# Fitting a nanobody to a charged and greasy site on an NlpC/P60 protein

A protein surface that mixes charged and hydrophobic groups poses an awkward problem. A binder has to cover the greasy patches without stripping water from nearby charges and leaving them unpaired. The target here, an NlpC/P60 domain-containing protein, offered such a site, with leucine and phenylalanine set among arginines and aspartates. The binder was a 120-residue nanobody.

Target sequence: MPWTDDYIGLPFLADGRSRAGLDCWGLVRLVYFDRLGIDLPSKAGIYRDGSRDTLREIAAAMEAEAAKWRQVDDPRDCDVILMRSGPLHCHVGLWVGRNAMLHIMAGIDSTVEPIASLRRRNTVVGYFRHD

Starting nanobody: QVQLQESGGGLVQPGGSLRLSCAASGLSISTRAMSWYRQAPGKERELVATTGADGIRKQYADSVKGRFTISRDNAKNTVSLQMNSLKPEDTAVYYCNLRASIDGGRKEYWGQGTQVTVSS

Predicted structure:
């Protein structure tokens, strides 16, 4: 059984930080705690509403976090994938082999899907490794 | 219930080697990071090494890089710390640590510790 099975089907919750509900950063943070023993910043309180100001804050926070990490060309298991859909929508997930991503989005429980499928509506900004 | 039991500590001369082992029960370590911490008398507990669940991603404190190697044996549900070129500054109680996310938050499990003494 692949390790991702423990992280599929988890419910979405804006600003969620536990297995009872997660947003995209929350899922990354949960996996990093379990699998890598790394306690990433919570960043709780940033998903206040769907306003343009809140979306800008989320995008800036994700980019600032990614800037602290080493950008890599050859991703490995649990490297972070940063994506954008237009100027306001940033999304993160975890690279999990076979060029697939473990991630969660509003309206969809956590899942693994091919990165190629996501590229139809998103631009991959990069792959980032926490050292 | 989850339990961690360390072994392999002892008295060793400077420059010597020891291998610590931590046996976990009540939870499989194959999906989780495992860590070693140490605490010297009068000092705060500090991280020594971490191995990610796959055994590929590893982190070491600067003071032990090149001398200590963390490894895991998922079939035996154990994590080990090979300590080479030991120095008096490595004298401490060494603790095994396991982390798990749960529905209500996070849980950390600690062993009782094993003493390592480096002295001539």

All structures and outcomes below came from a structure prediction model, and real binding may differ. Residues are numbered sequentially along each chain, without an antibody numbering scheme. Each variant was built on and compared with the parent, meaning the best design up to that point.

## 1. R99F + A100D

In the nanobody's CDR3, Arg99 lay against the target's Phe33 and Gly37 and hydrogen-bonded to the Gly37 backbone. Ala100 only grazed target Phe33 and Asp34.

The predicted effect was strongly negative, and the model could no longer place the nanobody reliably. Phenylalanine cannot supply arginine's hydrogen bond, and an aspartate at 100 might repel target Asp34. Either could have been responsible.

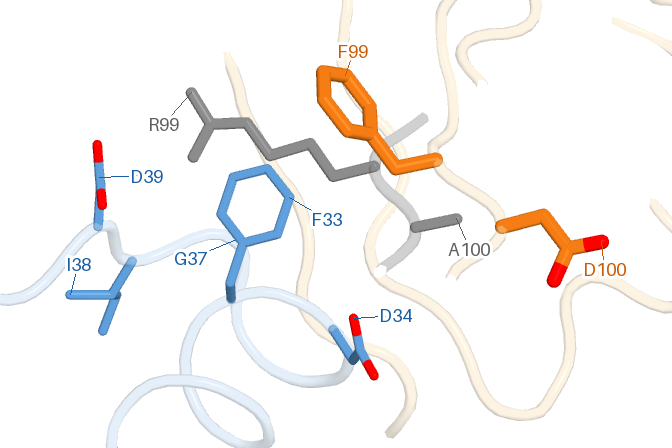
R99F + A100D near target Phe33, Asp34 and Gly37, with old side chains in gray, new ones in orange and target residues in blue. Only one of the repeated predictions is pictured each time, with dashes for its possible hydrogen bonds; the text goes by what most predictions agree on, which may be fewer bonds.

## 2. S101W + D103A

Further along CDR3, Ser101 touched target Leu30 and hydrogen-bonded to target Asp34 through both its side chain and its backbone. The backbone of Asp103 bonded to target Ser18.

This pair had a large negative predicted effect, leaving no dependable binding mode. Tryptophan may have been too bulky for the serine's place, though D103A could also have contributed.

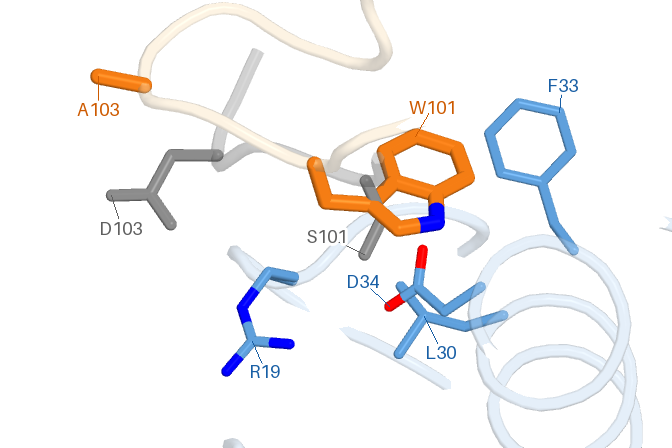
S101W + D103A laid onto the parent's pose, beside target Arg19, Leu30, Phe33 and Asp34.

## 3. A33M + E108W

Ala33 of CDR1 made a backbone-to-backbone hydrogen bond with target Asp34 and rested on target Leu36. Glu108 of CDR3 brushed target Phe33.

The prediction turned sharply negative, with no clear docking. Backbone pairing needs a close approach, which a methionine might obstruct, but the tryptophan's share was unknown.

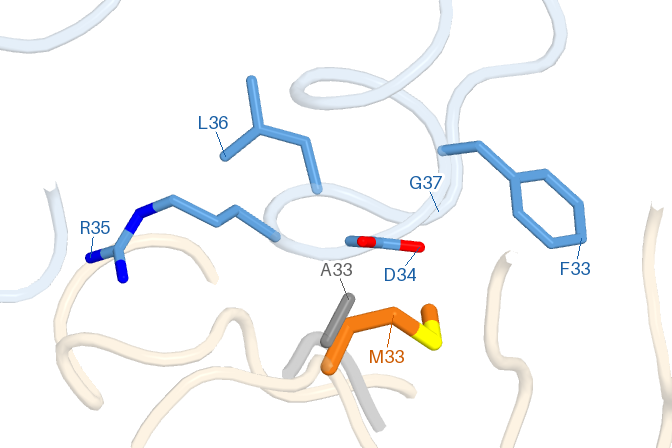
A33M beside the target stretch from Phe33 to Gly37.

## 4. R57S + S101K

Arg57 of CDR2 leaned on target Leu36, bonded to the target's Asp77 backbone and formed a salt bridge with its Asp79, while lying near the like charge of its Arg129. Ser101 held target Asp34.

The predicted effect was again heavily negative, and the complex became uncertain. Serine would lack arginine's reach, while lysine, although opposite in charge to Asp34, might not reproduce a short hydroxyl's geometry.

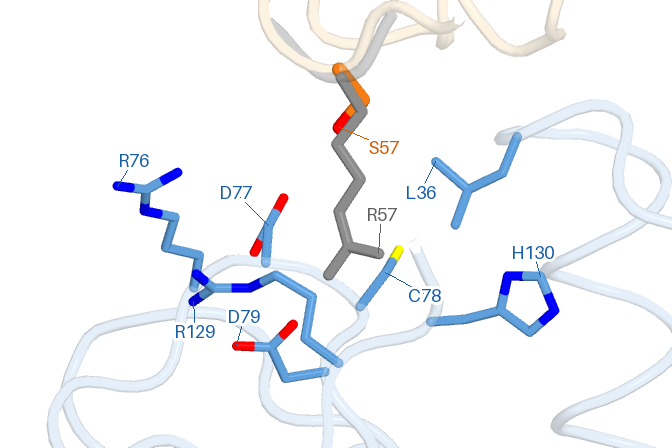
R57S laid onto the parent's pose, near target Leu36, Asp77, Asp79 and Arg129.

## 5. R57Y + S101Y

The same nanobody positions, one resting on target Leu36 and the other bonded to target Asp34, both became tyrosine.

A strongly negative predicted effect followed, without a trustworthy pose. Tyrosine retains a hydroxyl but carries it much farther from the backbone than serine does. That could have mattered at 101, although the pair did not separate the two substitutions.

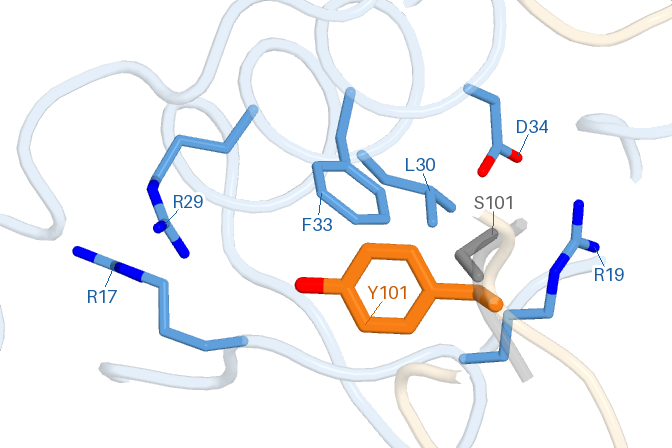
S101Y among target Arg19, Leu30, Phe33 and Asp34.

## 6. S101I

Here the nanobody's Ser101, which contacted target Leu30 and Asp34, was replaced on its own.

The predicted effect was large and negative, and the model failed to settle on an interface. Isoleucine might seem a good partner for Leu30, but it adds bulk and cannot hydrogen-bond through its side chain. Every replacement tried here was larger than serine, suggesting a need for something small and polar.

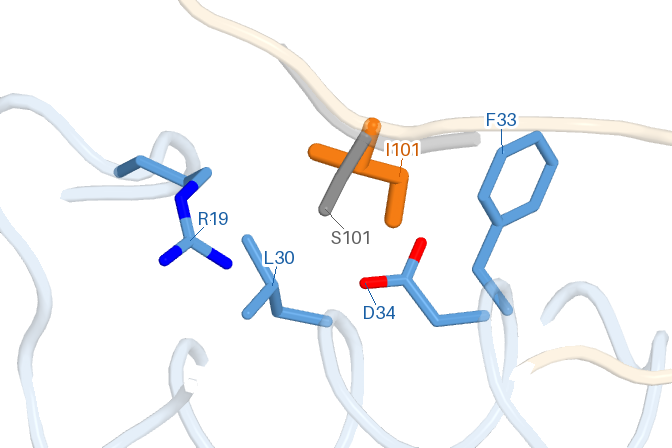
S101I laid onto the parent's pose, next to target Leu30 and Asp34.

## 7. R32I + D103M

Arg32 of CDR1 formed a salt bridge with target Asp34, and the nanobody's Asp103 made its backbone bond to target Ser18.

Together, the substitutions had a severely negative predicted effect and left the placement unresolved. Two charged residues had become hydrophobic beside a polar part of the target, perhaps a poor match, but neither could be blamed individually.

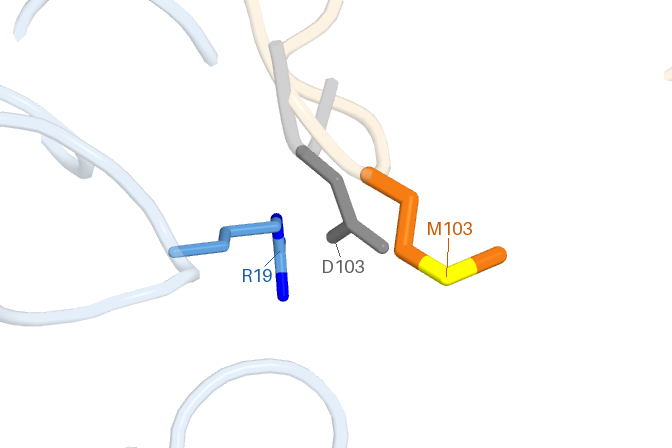
D103M near target Arg19.

## 8. R32N

The nanobody's Arg32, the salt-bridge partner of target Asp34, was changed alone to asparagine.

The predicted effect was positive, and this variant became the parent. Asn32 made only glancing contact with target Asp34 and Arg35, so the salt bridge was evidently dispensable in the model. A shorter, neutral, polar side chain may have sat more comfortably near Arg35, but the contacts alone did not explain the gain.

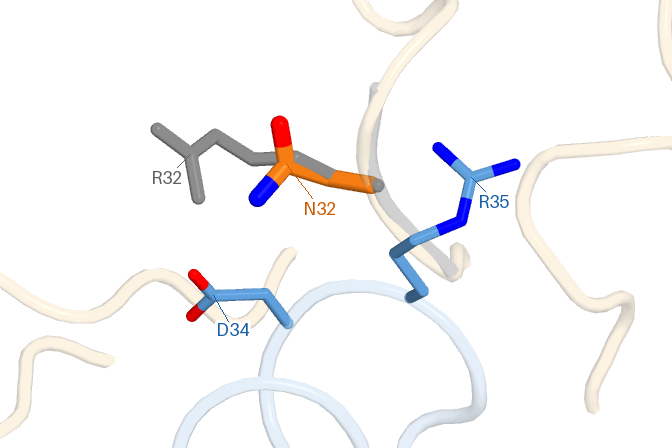
R32N beside target Asp34 and Arg35.

## 9. A33Y

The nanobody's Ala33, paired with the backbone of target Asp34 and touching Leu36, became tyrosine.

The result was a large negative predicted effect, with no credible docked structure. This single substitution supported the idea that the position had little room, since a ring could push the paired backbones apart.

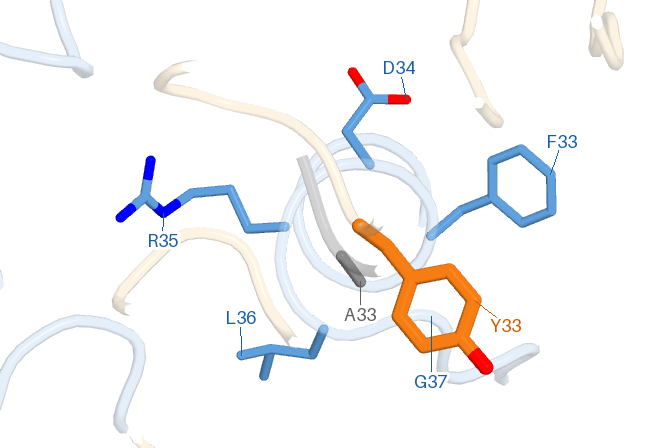
A33Y against target Asp34, Arg35 and Leu36.

## 10. A53F + R57L

Ala53 of CDR2 nestled against target Arg35, and their backbones shared a hydrogen bond. In this parent, the nanobody's Arg57 touched target Leu36 and bonded to the target's His130 backbone.

The predicted effect was deeply negative, and the binding mode lost definition. Phenylalanine may have crowded another close backbone pairing, though the leucine's part could not be separated.

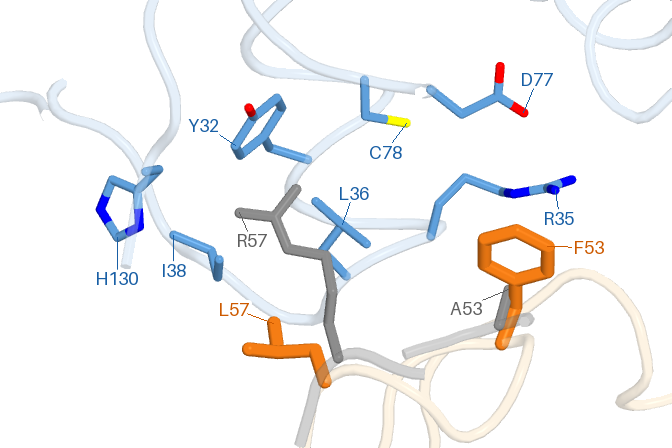
A53F + R57L near target Arg35, Leu36 and His130.

## 11. I102R + G104D

At the tip of CDR3, Ile102 just brushed target Arg19, and Gly104 had no consistent contact with the target.

This pair's predicted effect was positive, and both substitutions joined Asn32 in the new parent. Arg102 still only grazed Arg19, and Asp104 found no stable partner on the target. The contacts offered no explanation, although charged residues might have suited an exposed loop or altered its shape.

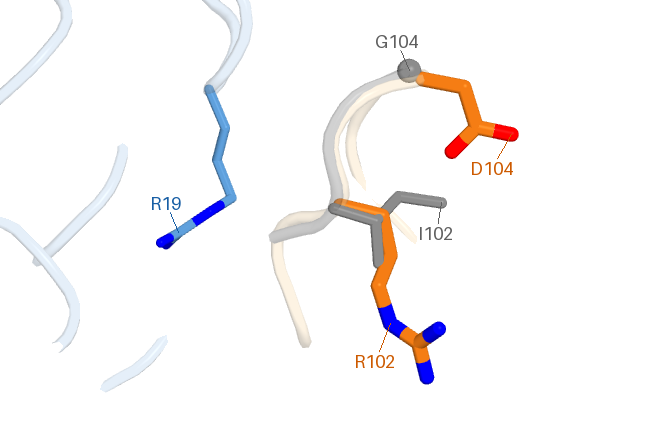
I102R + G104D near target Arg19.

## 12. G52D + A53S

In CDR2, Gly52 lightly touched target Arg35 and Leu36, while Ala53 sat against Arg35 and paired with its backbone.

The predicted effect proved strongly negative, even though new contacts appeared. Asp52 pressed on Leu36, Ser53 kept the backbone bond and added a hydrogen bond to Arg35, and the nanobody's Asp54 gained a salt bridge to that arginine. Burying a carboxylate against leucine, or losing glycine's flexibility, may have cost more than these bonds returned.

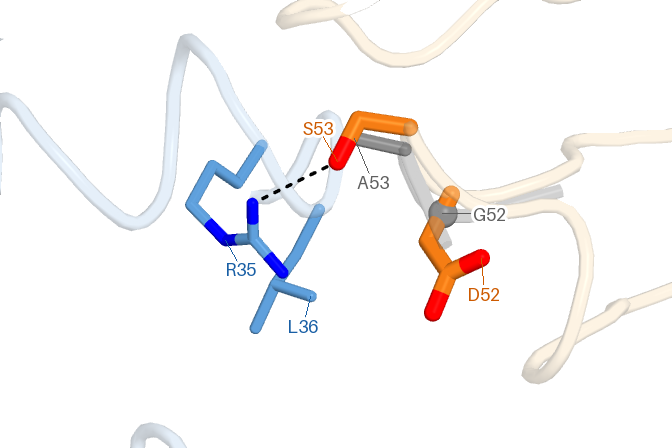
G52D + A53S beside target Arg35 and Leu36.

## 13. D54L + R99K

Asp54 of CDR2 made slight contact with target Arg35. The nanobody's Arg99 covered target Phe33 and Gly37 and bonded to the Gly37 backbone.

A large negative effect was predicted. Lys99 preserved the charge and the packing but lost the hydrogen bond, hinting that arginine's guanidinium group mattered. However, Leu54, which still only skimmed Arg35, also removed a complementary charge.

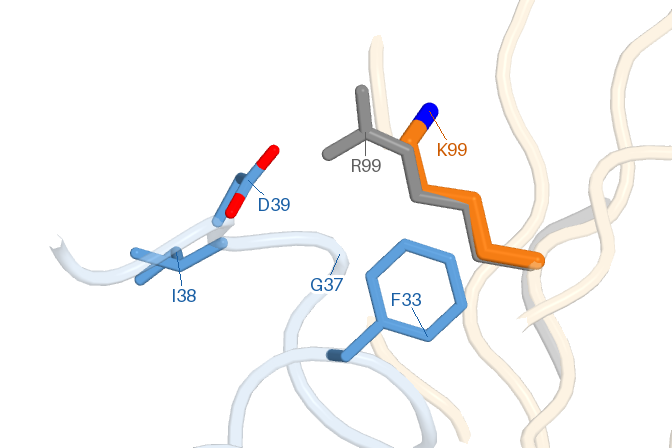
R99K near target Phe33, Gly37 and Asp39.

## 14. D54P

The nanobody's Asp54, at the fringe of target Arg35, was now replaced alone.

Its predicted effect was strongly negative. The backbone of Pro54 bonded to Arg35, and nanobody Ile56 and Glu108 gained packing on target Leu36 and Phe33, respectively. Meanwhile, nanobody Arg57 lost its hold on target Leu36 and His130. Proline may have reshaped CDR2, and, like leucine before it, took away a negative charge near Arg35.

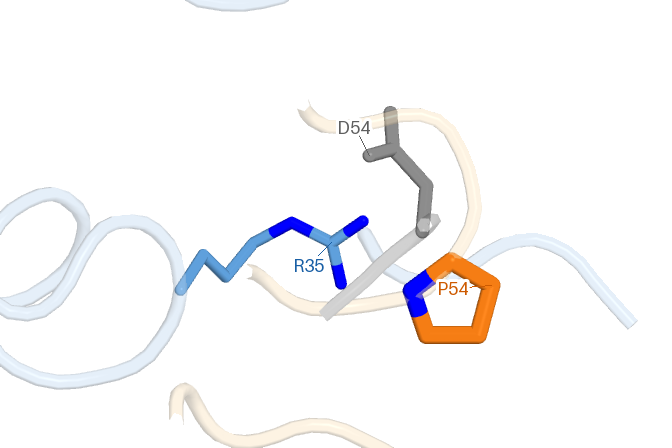
D54P beside target Arg35.

## 15. A33K + R57E

The nanobody's Ala33 paired with target Asp34 and touched Leu36, while its Arg57 reached target Leu36 and His130.

The predicted effect fell far on the negative side, with no reliable pose. Lysine was another oversized residue at 33, consistent with crowding, but the charge reversal at 57 could also have hurt.

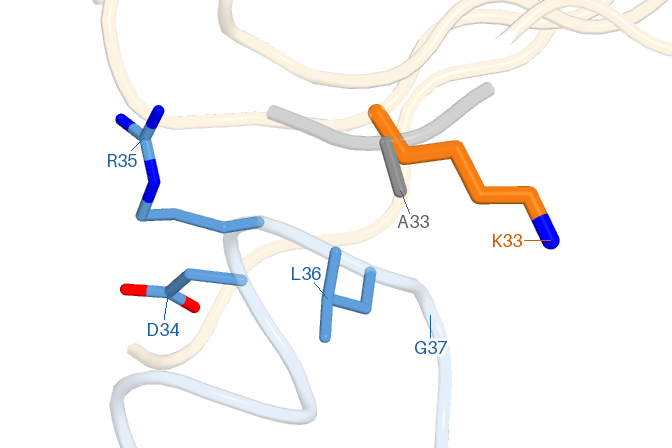
A33K beside target Asp34, Arg35, Leu36 and Gly37.

## 16. R57Y + R106L

The nanobody's Arg57 contacted target Leu36 and the His130 backbone. Arg106 of CDR3 lay on target Phe33 and formed a salt bridge with target Asp39, but sat close to the positive charge of target Arg29.

The predicted effect was positive, and both substitutions were kept. Tyr57 retained the Leu36 contact without the His130 bond, and Leu106 settled against Arg29, Leu30 and Phe33. CDR3 also gained hydrogen bonds, from Ser101 to target Arg19, between the backbones of Arg102 and Arg19, and from the Asp103 backbone to target Ser18, as in the starting design.

Leucine may have relieved repulsion while covering a greasy patch, though neither substitution was tested alone. Tyrosine's acceptability at 57 also pointed toward S101Y as the likelier problem in variant 5.

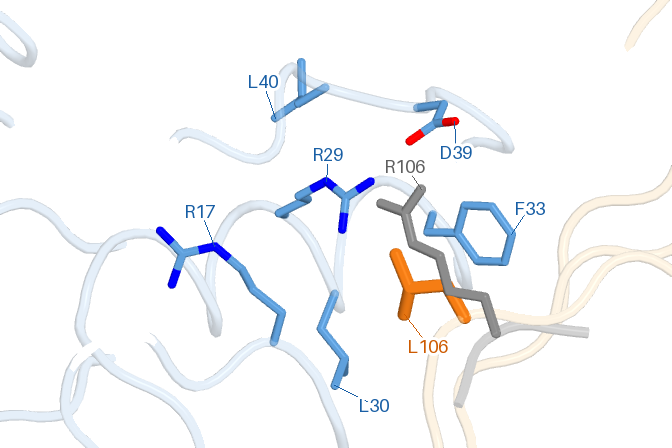
R106L among target Arg29, Leu30, Phe33 and Asp39.

## What this target wants from a binder

The best design was variant 16, carrying R32N + R57Y + I102R + G104D + R106L. Its predicted improvement over the start was large, and its interface was modelled with confidence.

Final nanobody: QVQLQESGGGLVQPGGSLRLSCAASGLSISTNAMSWYRQAPGKERELVATTGADGIYKQYADSVKGRFTISRDNAKNTVSLQMNSLKPEDTAVYYCNLRASRDDGLKEYWGQGTQVTVSS

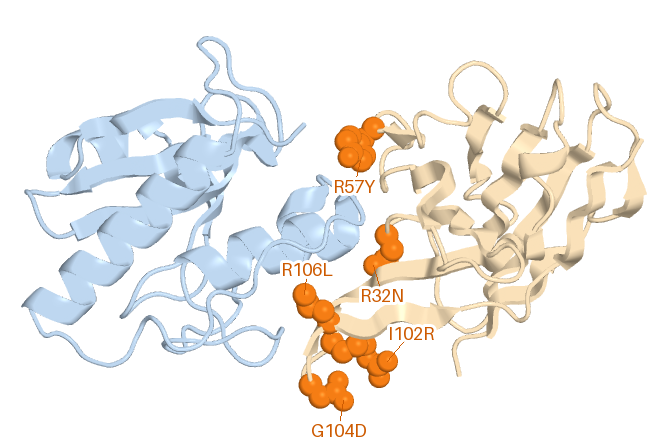
The final complex, with the target in pale blue, the nanobody in pale orange and the substituted side chains as orange spheres.

The predictions favored small residues where the nanobody approached the target helix most closely. Ala33 and Ala53 paired with the backbones of target Asp34 and Arg35, and Ser101 bonded to target Asp34 and Arg19. The evidence was firmest at 33 and 101, where single substitutions were tested. Arginine at 99 remained the preferred partner for target Gly37, and the backbones of 102 and 103 engaged target Arg19 and Ser18.

Around this core, the model favored hydrophobic cover, with Tyr57 on target Leu36 and Leu106 on target Leu30 and Phe33, plus a neutral, polar Asn32. It disfavored bulk at 33 or 101, proline at 54 and, less certainly, changes at 52 and 53. Salt bridges were a poor guide, since the best design gave up those it started with, while a variant that gained one was predicted to be much worse.